Minibinder mutants against Gp29

The starting design is an 86-residue minibinder that sits against a mostly helical surface of Gp29, from Caudoviricetes, using helix 1, helix 3 and a loop near its C terminus. All structures and binding effects described here are computed predictions, not measurements.

Target sequence: MKTKKCTKCGETKPVIEFHSDRSRKDKLNPHCKRCVYEYHEGRREYNRATARARYRANREATLERSQASYDLHQSVTARRATRHGKPWTEEEVAFLRSDHGLTSYQVAIKLGRTYAAVHSRIYRPET

Starting design: SIEMMIESIEEDIILLEDILTDPEQLKTAREIKRKFEKLKAKTGMSEEDFYDELMKIQNEADDLIEEVQRDIKDGKGDFNFDAPFQ

A model of the two together, with the target as the first chain:
Amino acid sequence: MKTKKCTKCGETKPVIEFHSDRSRKDKLNPHCKRCVYEYHEGRREYNRATARARYRANREATLERSQASYDLHQSVTARRATRHGKPWTEEEVAFLRSDHGLTSYQVAIKLGRTYAAVHSRIYRPET
Amino acid sequence: SIEMMIESIEEDIILLEDILTDPEQLKTAREIKRKFEKLKAKTGMSEEDFYDELMKIQNEADDLIEEVQRDIKDGKGDFNFDAPFQ
């Protein structure tokens, strides 16, 4: 049985335990299939951990900036809201549910409602 | 999520272009919009690199929003708060 020593783990294994590698003298990867697998598994976890750490590091700043954006949208739409406090009509609700392609800000401007009123109506299911 | 970031950036740009009258602030908003549209048109980027570039654009938009809010609070600047024509 033909064998090869893995240069990573140091174990001598049958050549079936090594991937093909045409760039090598013996046409085999110097690392066994197990070592290659463990390296890639470790790299995937490292990438996930890095993404999680980046998200957490930016979370506080992101929350503050999201609030500032929301407050400005609400402030501008509130100044323009001609229908503020008036009952929602069936036509307005039907428009909200249609495939209008507008952002919540644009909908608020179009309907004469506040940004908060549009968001509240969107996330309130009718049952 | 990336989709929520894209929507947030879109809404910020629309708001800013709607209310800004100051040429320097409008120039900044239009630069942010140009970068955003260019990023959305790119192909072949990894999801990680795309996320990082979106974060840069979101930060630029948020910085301008905070500046505008400070100006409004301080009674500085001139902004278009009137309802647009139909």

On binder helix 1, E11 hydrogen-bonds to the target's H73, S104, Y105 and Y115, and D12 to its S69. The binder's I14 lies against target Y105 and Q106, its L15 among target L72, H73, V76 and Y105, and its I19 against target V76. Binder D18 forms a salt bridge with target R80 and a hydrogen bond with target Y105. Helix 3 follows the target from R54 to L72, and the loop holds target R80 through backbone hydrogen bonds.

Each mutant is built from and compared with the reference, the best design so far, which is initially the starting design. Mutations always refer to the binder.

1. With L15A and D18F together, modelled binding drops. Alanine keeps only target Y105 from leucine's contacts. Phenylalanine touches target V76, R80 and I109 but cannot make aspartate's salt bridge or hydrogen bond. Lost nonpolar packing, lost polar pairing or both could be responsible.

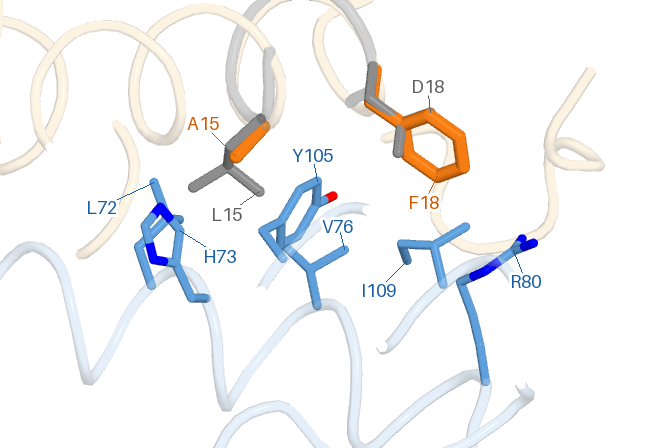
L15A and D18F with target L72, H73, V76, R80, Y105 and I109, showing old side chains in gray, new ones in orange and target residues in blue. Each close-up shows one of several predicted models, with close polar atoms joined by dashes; the discussion ignores those that don't recur across predictions.

2. For I14L with D18K, the model expects binding to fall. The mutant cannot be placed reliably on the target, so its contacts are unknown. Lysine puts a positive charge where aspartate pairs with target R80, making repulsion plausible, but its effect cannot be separated from that of I14L.

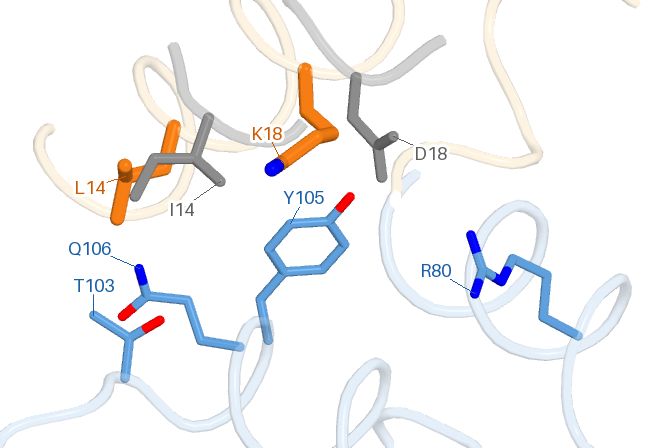
I14L and D18K with target R80, T103, Y105 and Q106.

3. The L15Y and D82F mutant gives a large predicted loss of affinity. Again the pose is too uncertain to read. Tyrosine may be too bulky for leucine's place among target L72, H73, V76 and Y105, or phenylalanine may disturb the loop's backbone hydrogen bond to target R80.

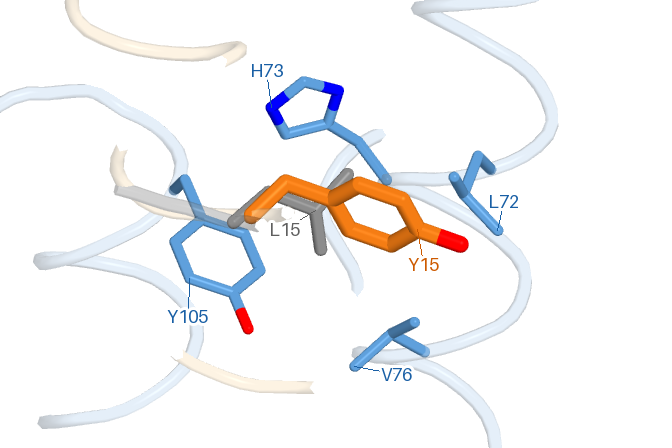
L15Y laid onto the earlier design's pose, with target L72, H73, V76 and Y105.

4. One would expect the L15M mutant to bind about as tightly as the reference. Methionine keeps contact with target L72, H73 and Y105 and gives up V76. A flexible nonpolar side chain of similar size seems to be an adequate substitute, but it offers no advantage and leucine stays.

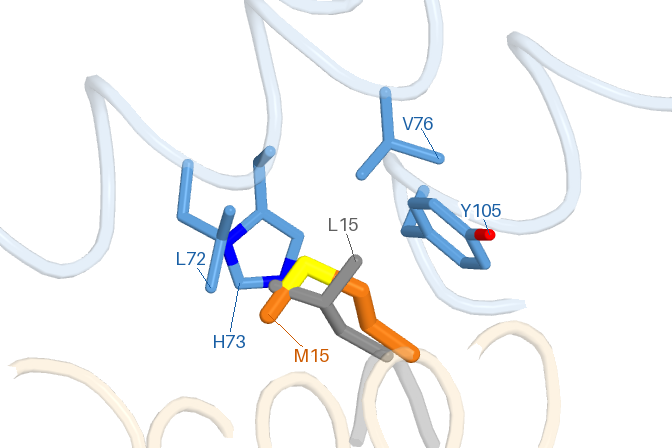
L15M with target L72, H73, V76 and Y105.

5. With A83R, binding holds roughly steady in the model. Alanine only grazes target R80, whereas the arginine residue makes a backbone hydrogen bond to it. The long side chain finds no partner of its own, which may be why little changes. The starting design remains the reference.

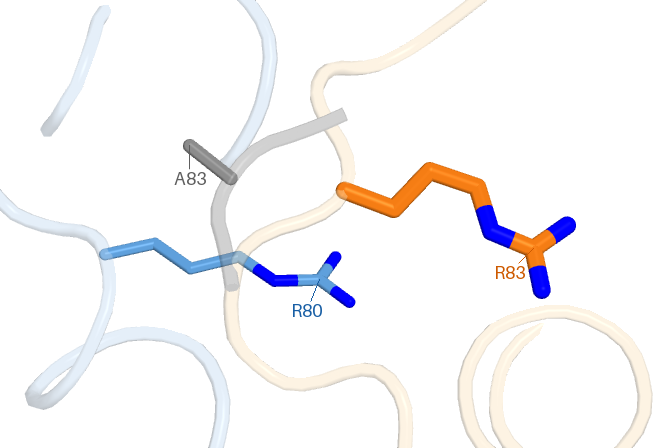
A83R with target R80.

6. For I14V with Q69I, the model expects binding to rise. Valine still rests against target Y105 and Q106. Isoleucine gives up glutamine's hydrogen bond to the backbone of target A68 but stays against A68 and L72, a nonpolar patch that plausibly suits it better. Elsewhere, binder E11 gains a hydrogen bond to target T103 and packing with S104, and target R65 trades a hydrogen bond with binder N59 for a salt bridge with binder E66. Neither mutation can be credited alone, and both enter the new reference.

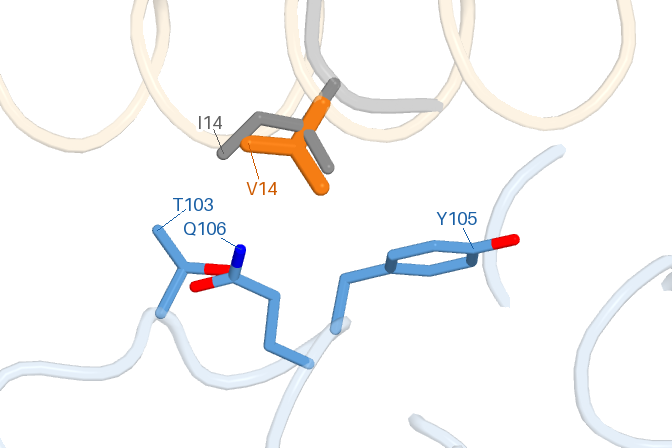
I14V with target T103, Y105 and Q106.

7. Combining D18W and D82F gives a large predicted loss of affinity. Tryptophan lies against target R80, Y105 and I109, and phenylalanine against target R79 and R80. However, aspartate's salt bridge and hydrogen bond at position 18 disappear, and binder E11 loses part of its hold on target T103 to Y105. The added aromatic surface apparently does not replace those interactions.

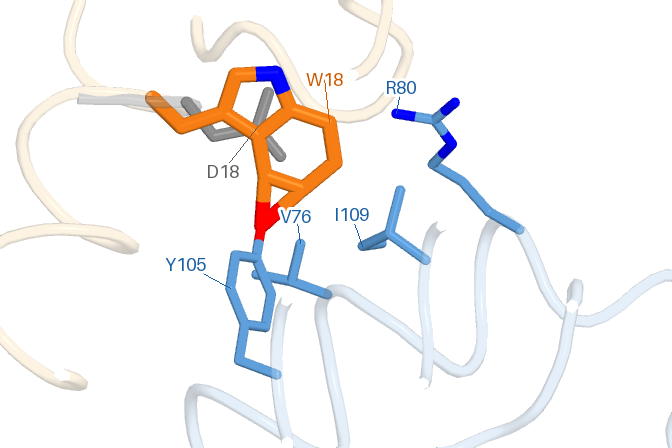
D18W with target V76, R80, Y105 and I109.

8. One would expect the D12H and D82P mutant to bind more weakly than the reference. Histidine preserves the hydrogen bond to target S69, and proline meets target V76, R80 and I109. Yet target R80 loses its salt bridge with binder D18 and its backbone hydrogen bond with binder N80. Rigid proline may reshape the loop around that arginine, though histidine could also contribute.

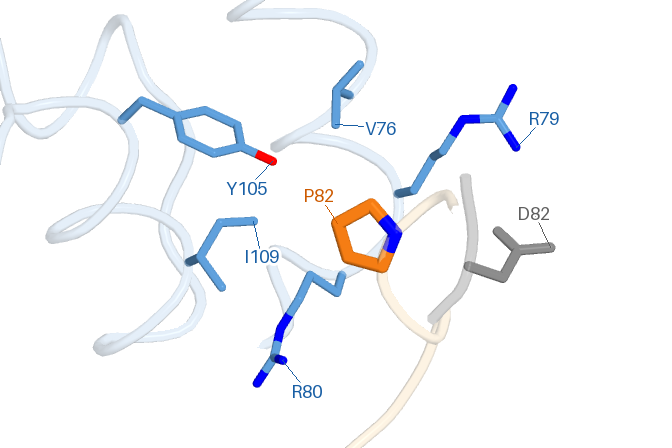
D82P with target V76, R79, R80, Y105 and I109.

9. With V14M, modelled binding drops sharply. Methionine touches target T103 and Q106 but no longer Y105, and binder E11 loses its hydrogen bond to target T103 and its packing with S104. A likely reading is that position 14 needs to stay against the tyrosine, and methionine settles elsewhere.

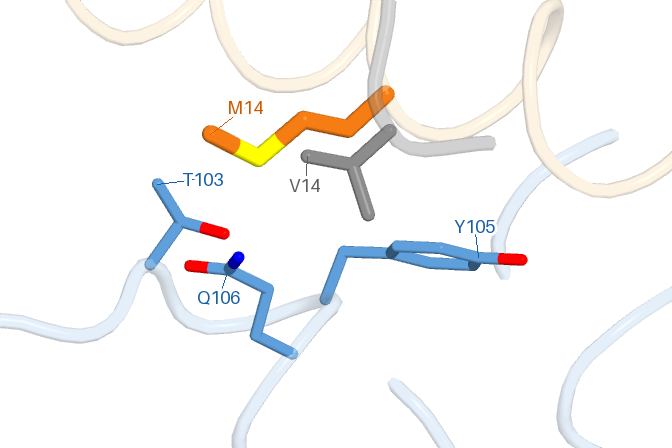
V14M with target T103, Y105 and Q106.

10. For A83S, the model expects binding to stay about the same. In the current reference, alanine already makes a backbone hydrogen bond to target R80, and serine does likewise. The side chain seems to matter little here, and alanine is retained.

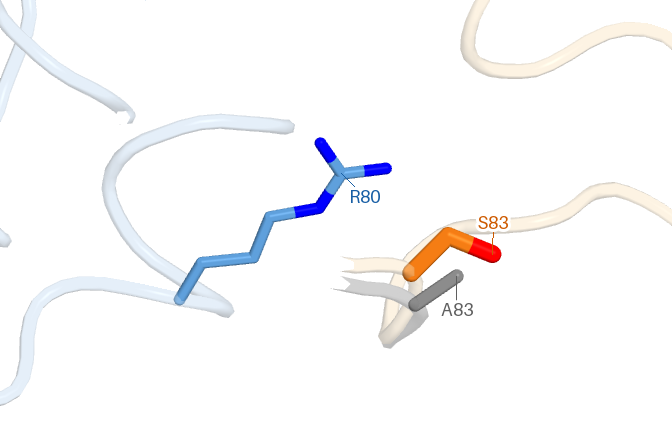
A83S with target R80.

11. The D18Q mutant shows a large predicted loss of affinity. Glutamine keeps both the hydrogen bond and the packing with target Y105 but, being neutral, forms no salt bridge with target R80. The backbone bond from binder N80 to that arginine also goes, along with some contacts of binder E11. This single mutation points to the negative charge as a key property of position 18.

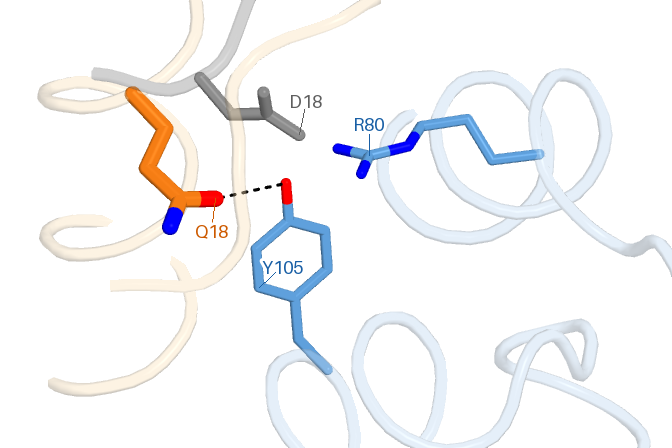
D18Q with target R80 and Y105.

12. One would expect the I65K mutant to bind far more weakly than the reference. Isoleucine covers target S69 and L72, while lysine reaches only S69. Placing a charge beside the leucine and losing that nonpolar contact is the probable cost. Binder E11 also loses contacts, and new polar bonds to target R65 do not compensate.

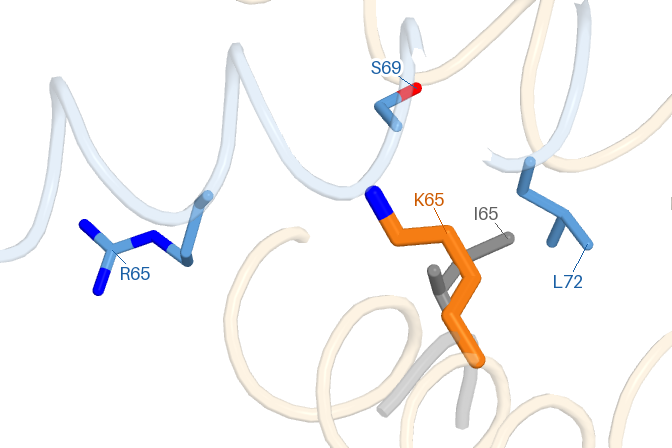
I65K with target R65, S69 and L72.

13. With D62F, modelled binding rises. Aspartate only leans on target R65, without a salt bridge, whereas phenylalanine spreads across target T62, R65 and S66. Binder N59 also recovers its hydrogen bond to that arginine. The flat ring probably helps by covering more of the helix surface, since even polar residues offer carbon atoms to pack against. D62F joins the reference.

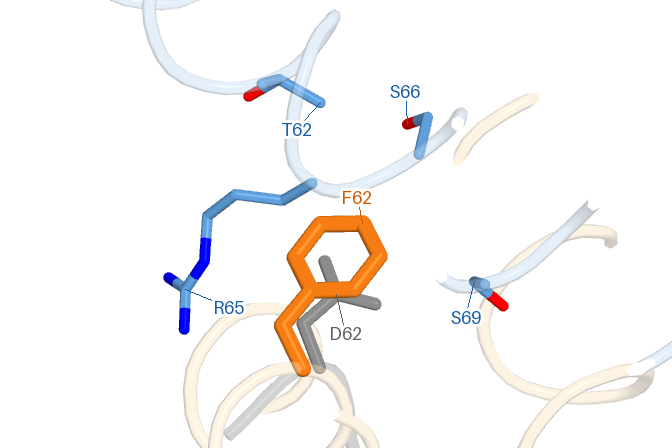
D62F with target T62, R65, S66 and S69.

14. For D18I with N80Q, the model expects binding to fall steeply. Isoleucine still touches target Y105 but can neither hydrogen-bond to it nor pair with target R80. Glutamine loses the loop's backbone bond from position 80 and finds no lasting partner. Both mutations loosen the hold on the same target arginine, so either may contribute.

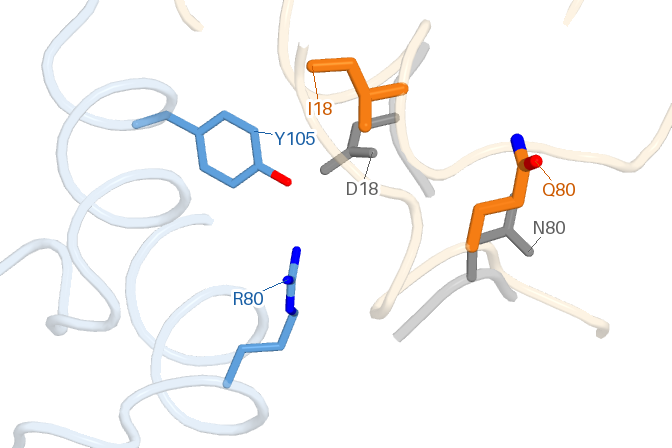
D18I and N80Q with target R80 and Y105.

15. The F81L mutant gives a predicted gain in affinity. Leucine gives up target V76 but keeps the contact with target R79 and the backbone hydrogen bond to target R80. Binder D82 gains a salt bridge with target R79, and binder V14 now touches target T103. The smaller side chain may let the loop settle into a position that allows the new charge pair. F81L is carried forward.

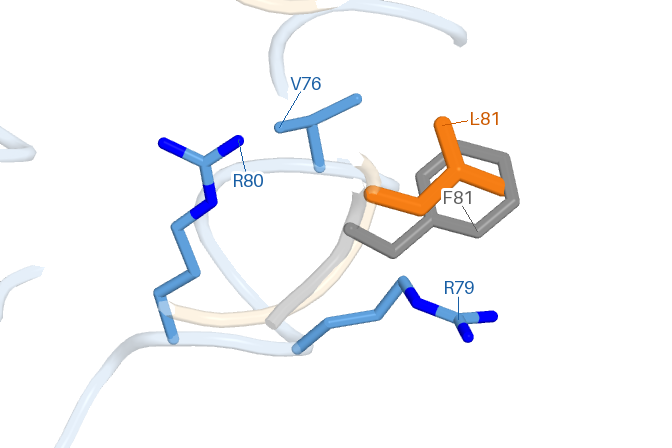
F81L with target V76, R79 and R80.

16. One would expect the L81Y mutant to bind far more weakly than the reference. Tyrosine keeps leucine's contacts and regains target V76, so the local contacts do not explain the loss. Farther away, binder E11 loses hydrogen bonds to target T103 and S104 while gaining one to Y115, suggesting that the ring shifts how the binder sits.

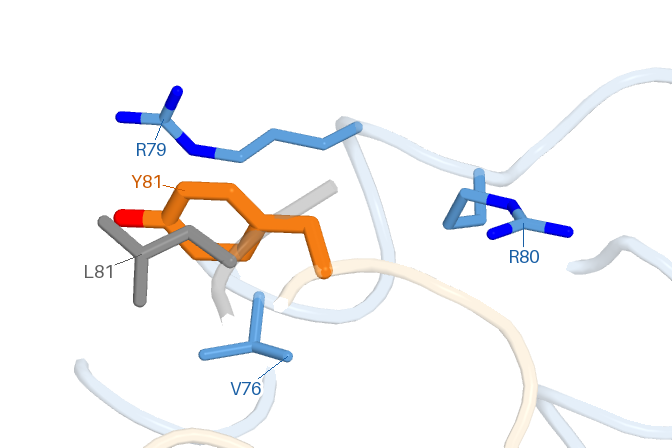
L81Y with target V76, R79 and R80.

17. With Q58R, binding holds about steady in the model. Glutamine merely brushes target T62, while arginine reaches target S66 with a hydrogen bond. That bond may only repay the cost of ordering a long side chain and displacing water. Glutamine stays.

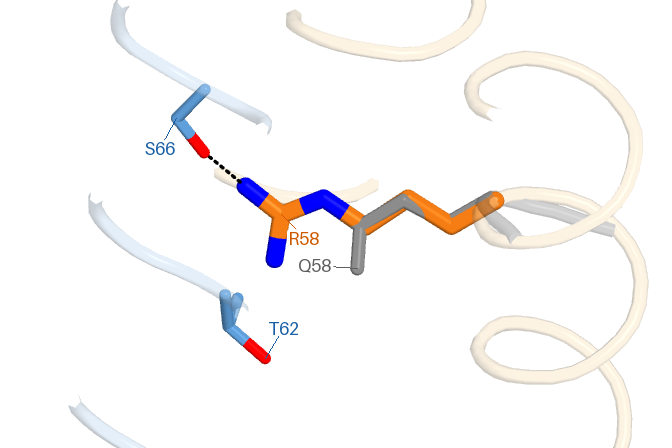
Q58R with target T62 and S66.

18. For I65F with I69M, the model expects a large fall in binding. Phenylalanine adds target A68 to its contacts with S69 and L72, while methionine leaves A68 and keeps only L72. Nearby, binder F62 loses target T62 and S66, and binder D63 loses a salt bridge with target R65. Added bulk may push helix 3 out of position, though neither mutation is isolated.

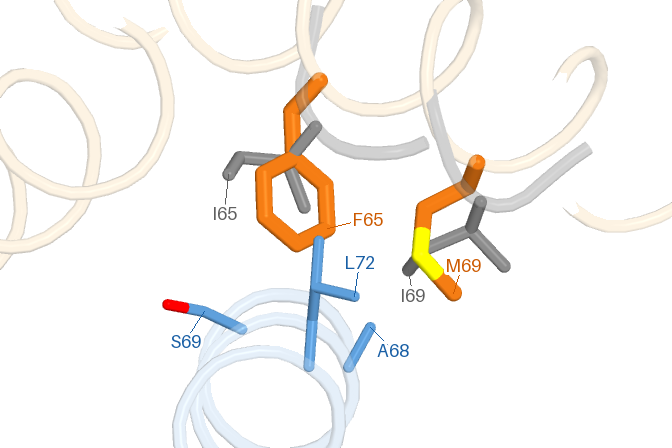
I65F and I69M with target A68, S69 and L72.

19. The V14Q mutant has about the same predicted affinity as the reference. Glutamine keeps contact with target T103, Y105 and Q106 and adds a hydrogen bond to T103. Binder E7 picks up contacts with target T103 and S104 as binder E11 loses some, perhaps an even trade. Glutamine is about as long as methionine, so keeping target Y105 seems to matter more than length. Valine is retained.

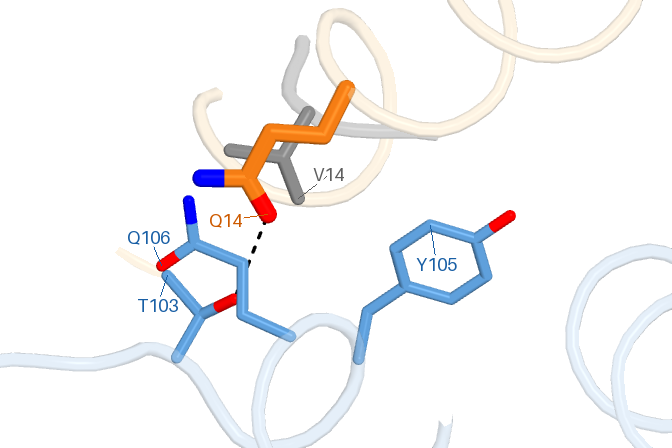
V14Q with target T103, Y105 and Q106.

The best design overall is mutant 15, which carries I14V, D62F, Q69I and F81L. It is predicted to bind far better than the starting design, and its interface is modelled with confidence.

Final design: SIEMMIESIEEDIVLLEDILTDPEQLKTAREIKRKFEKLKAKTGMSEEDFYDELMKIQNEAFDLIEEVIRDIKDGKGDFNLDAPFQ

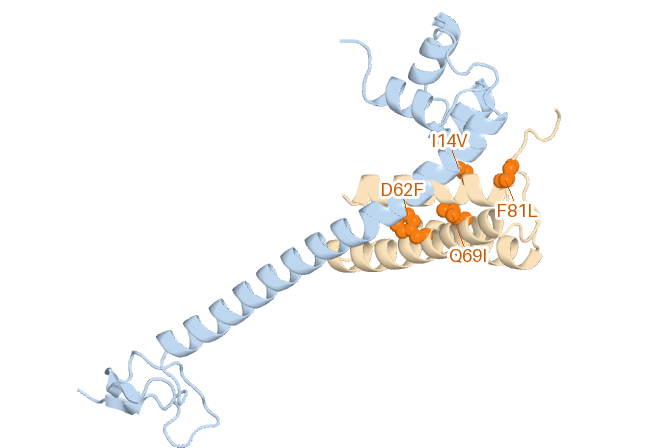
The whole final complex, with the target in pale blue, the binder in pale orange and the side chains that differ from the start as orange spheres.

On helix 1, the predictions favor aspartate at position 18, paired with target R80 and Y105. Every mutant that replaces it fares worse, although only D18Q tests the position alone. Position 15 suits leucine or methionine, and position 14 suits a residue that stays against target Y105, as valine and glutamine do and methionine does not. Binder E11 supplies hydrogen bonds around target T103 to Y105, though it is never mutated.

On helix 3, the predictions favor nonpolar coverage: phenylalanine at 62 across target T62, R65 and S66, and isoleucines at 65 and 69 around target L72, the latter supported only in combination with I14V. Binder D52 pairs with target R54, and binder D63 and E66 with target R65. Lysine at 65 and the I65F and I69M combination are best avoided.

In the loop, the predictions favor leucine over an aromatic ring at 81, aspartate at 82 facing target R79, and a backbone that keeps its hydrogen bonds to target R80. Binder positions 58 and 83 tolerate the substitutions tried, with no predicted benefit.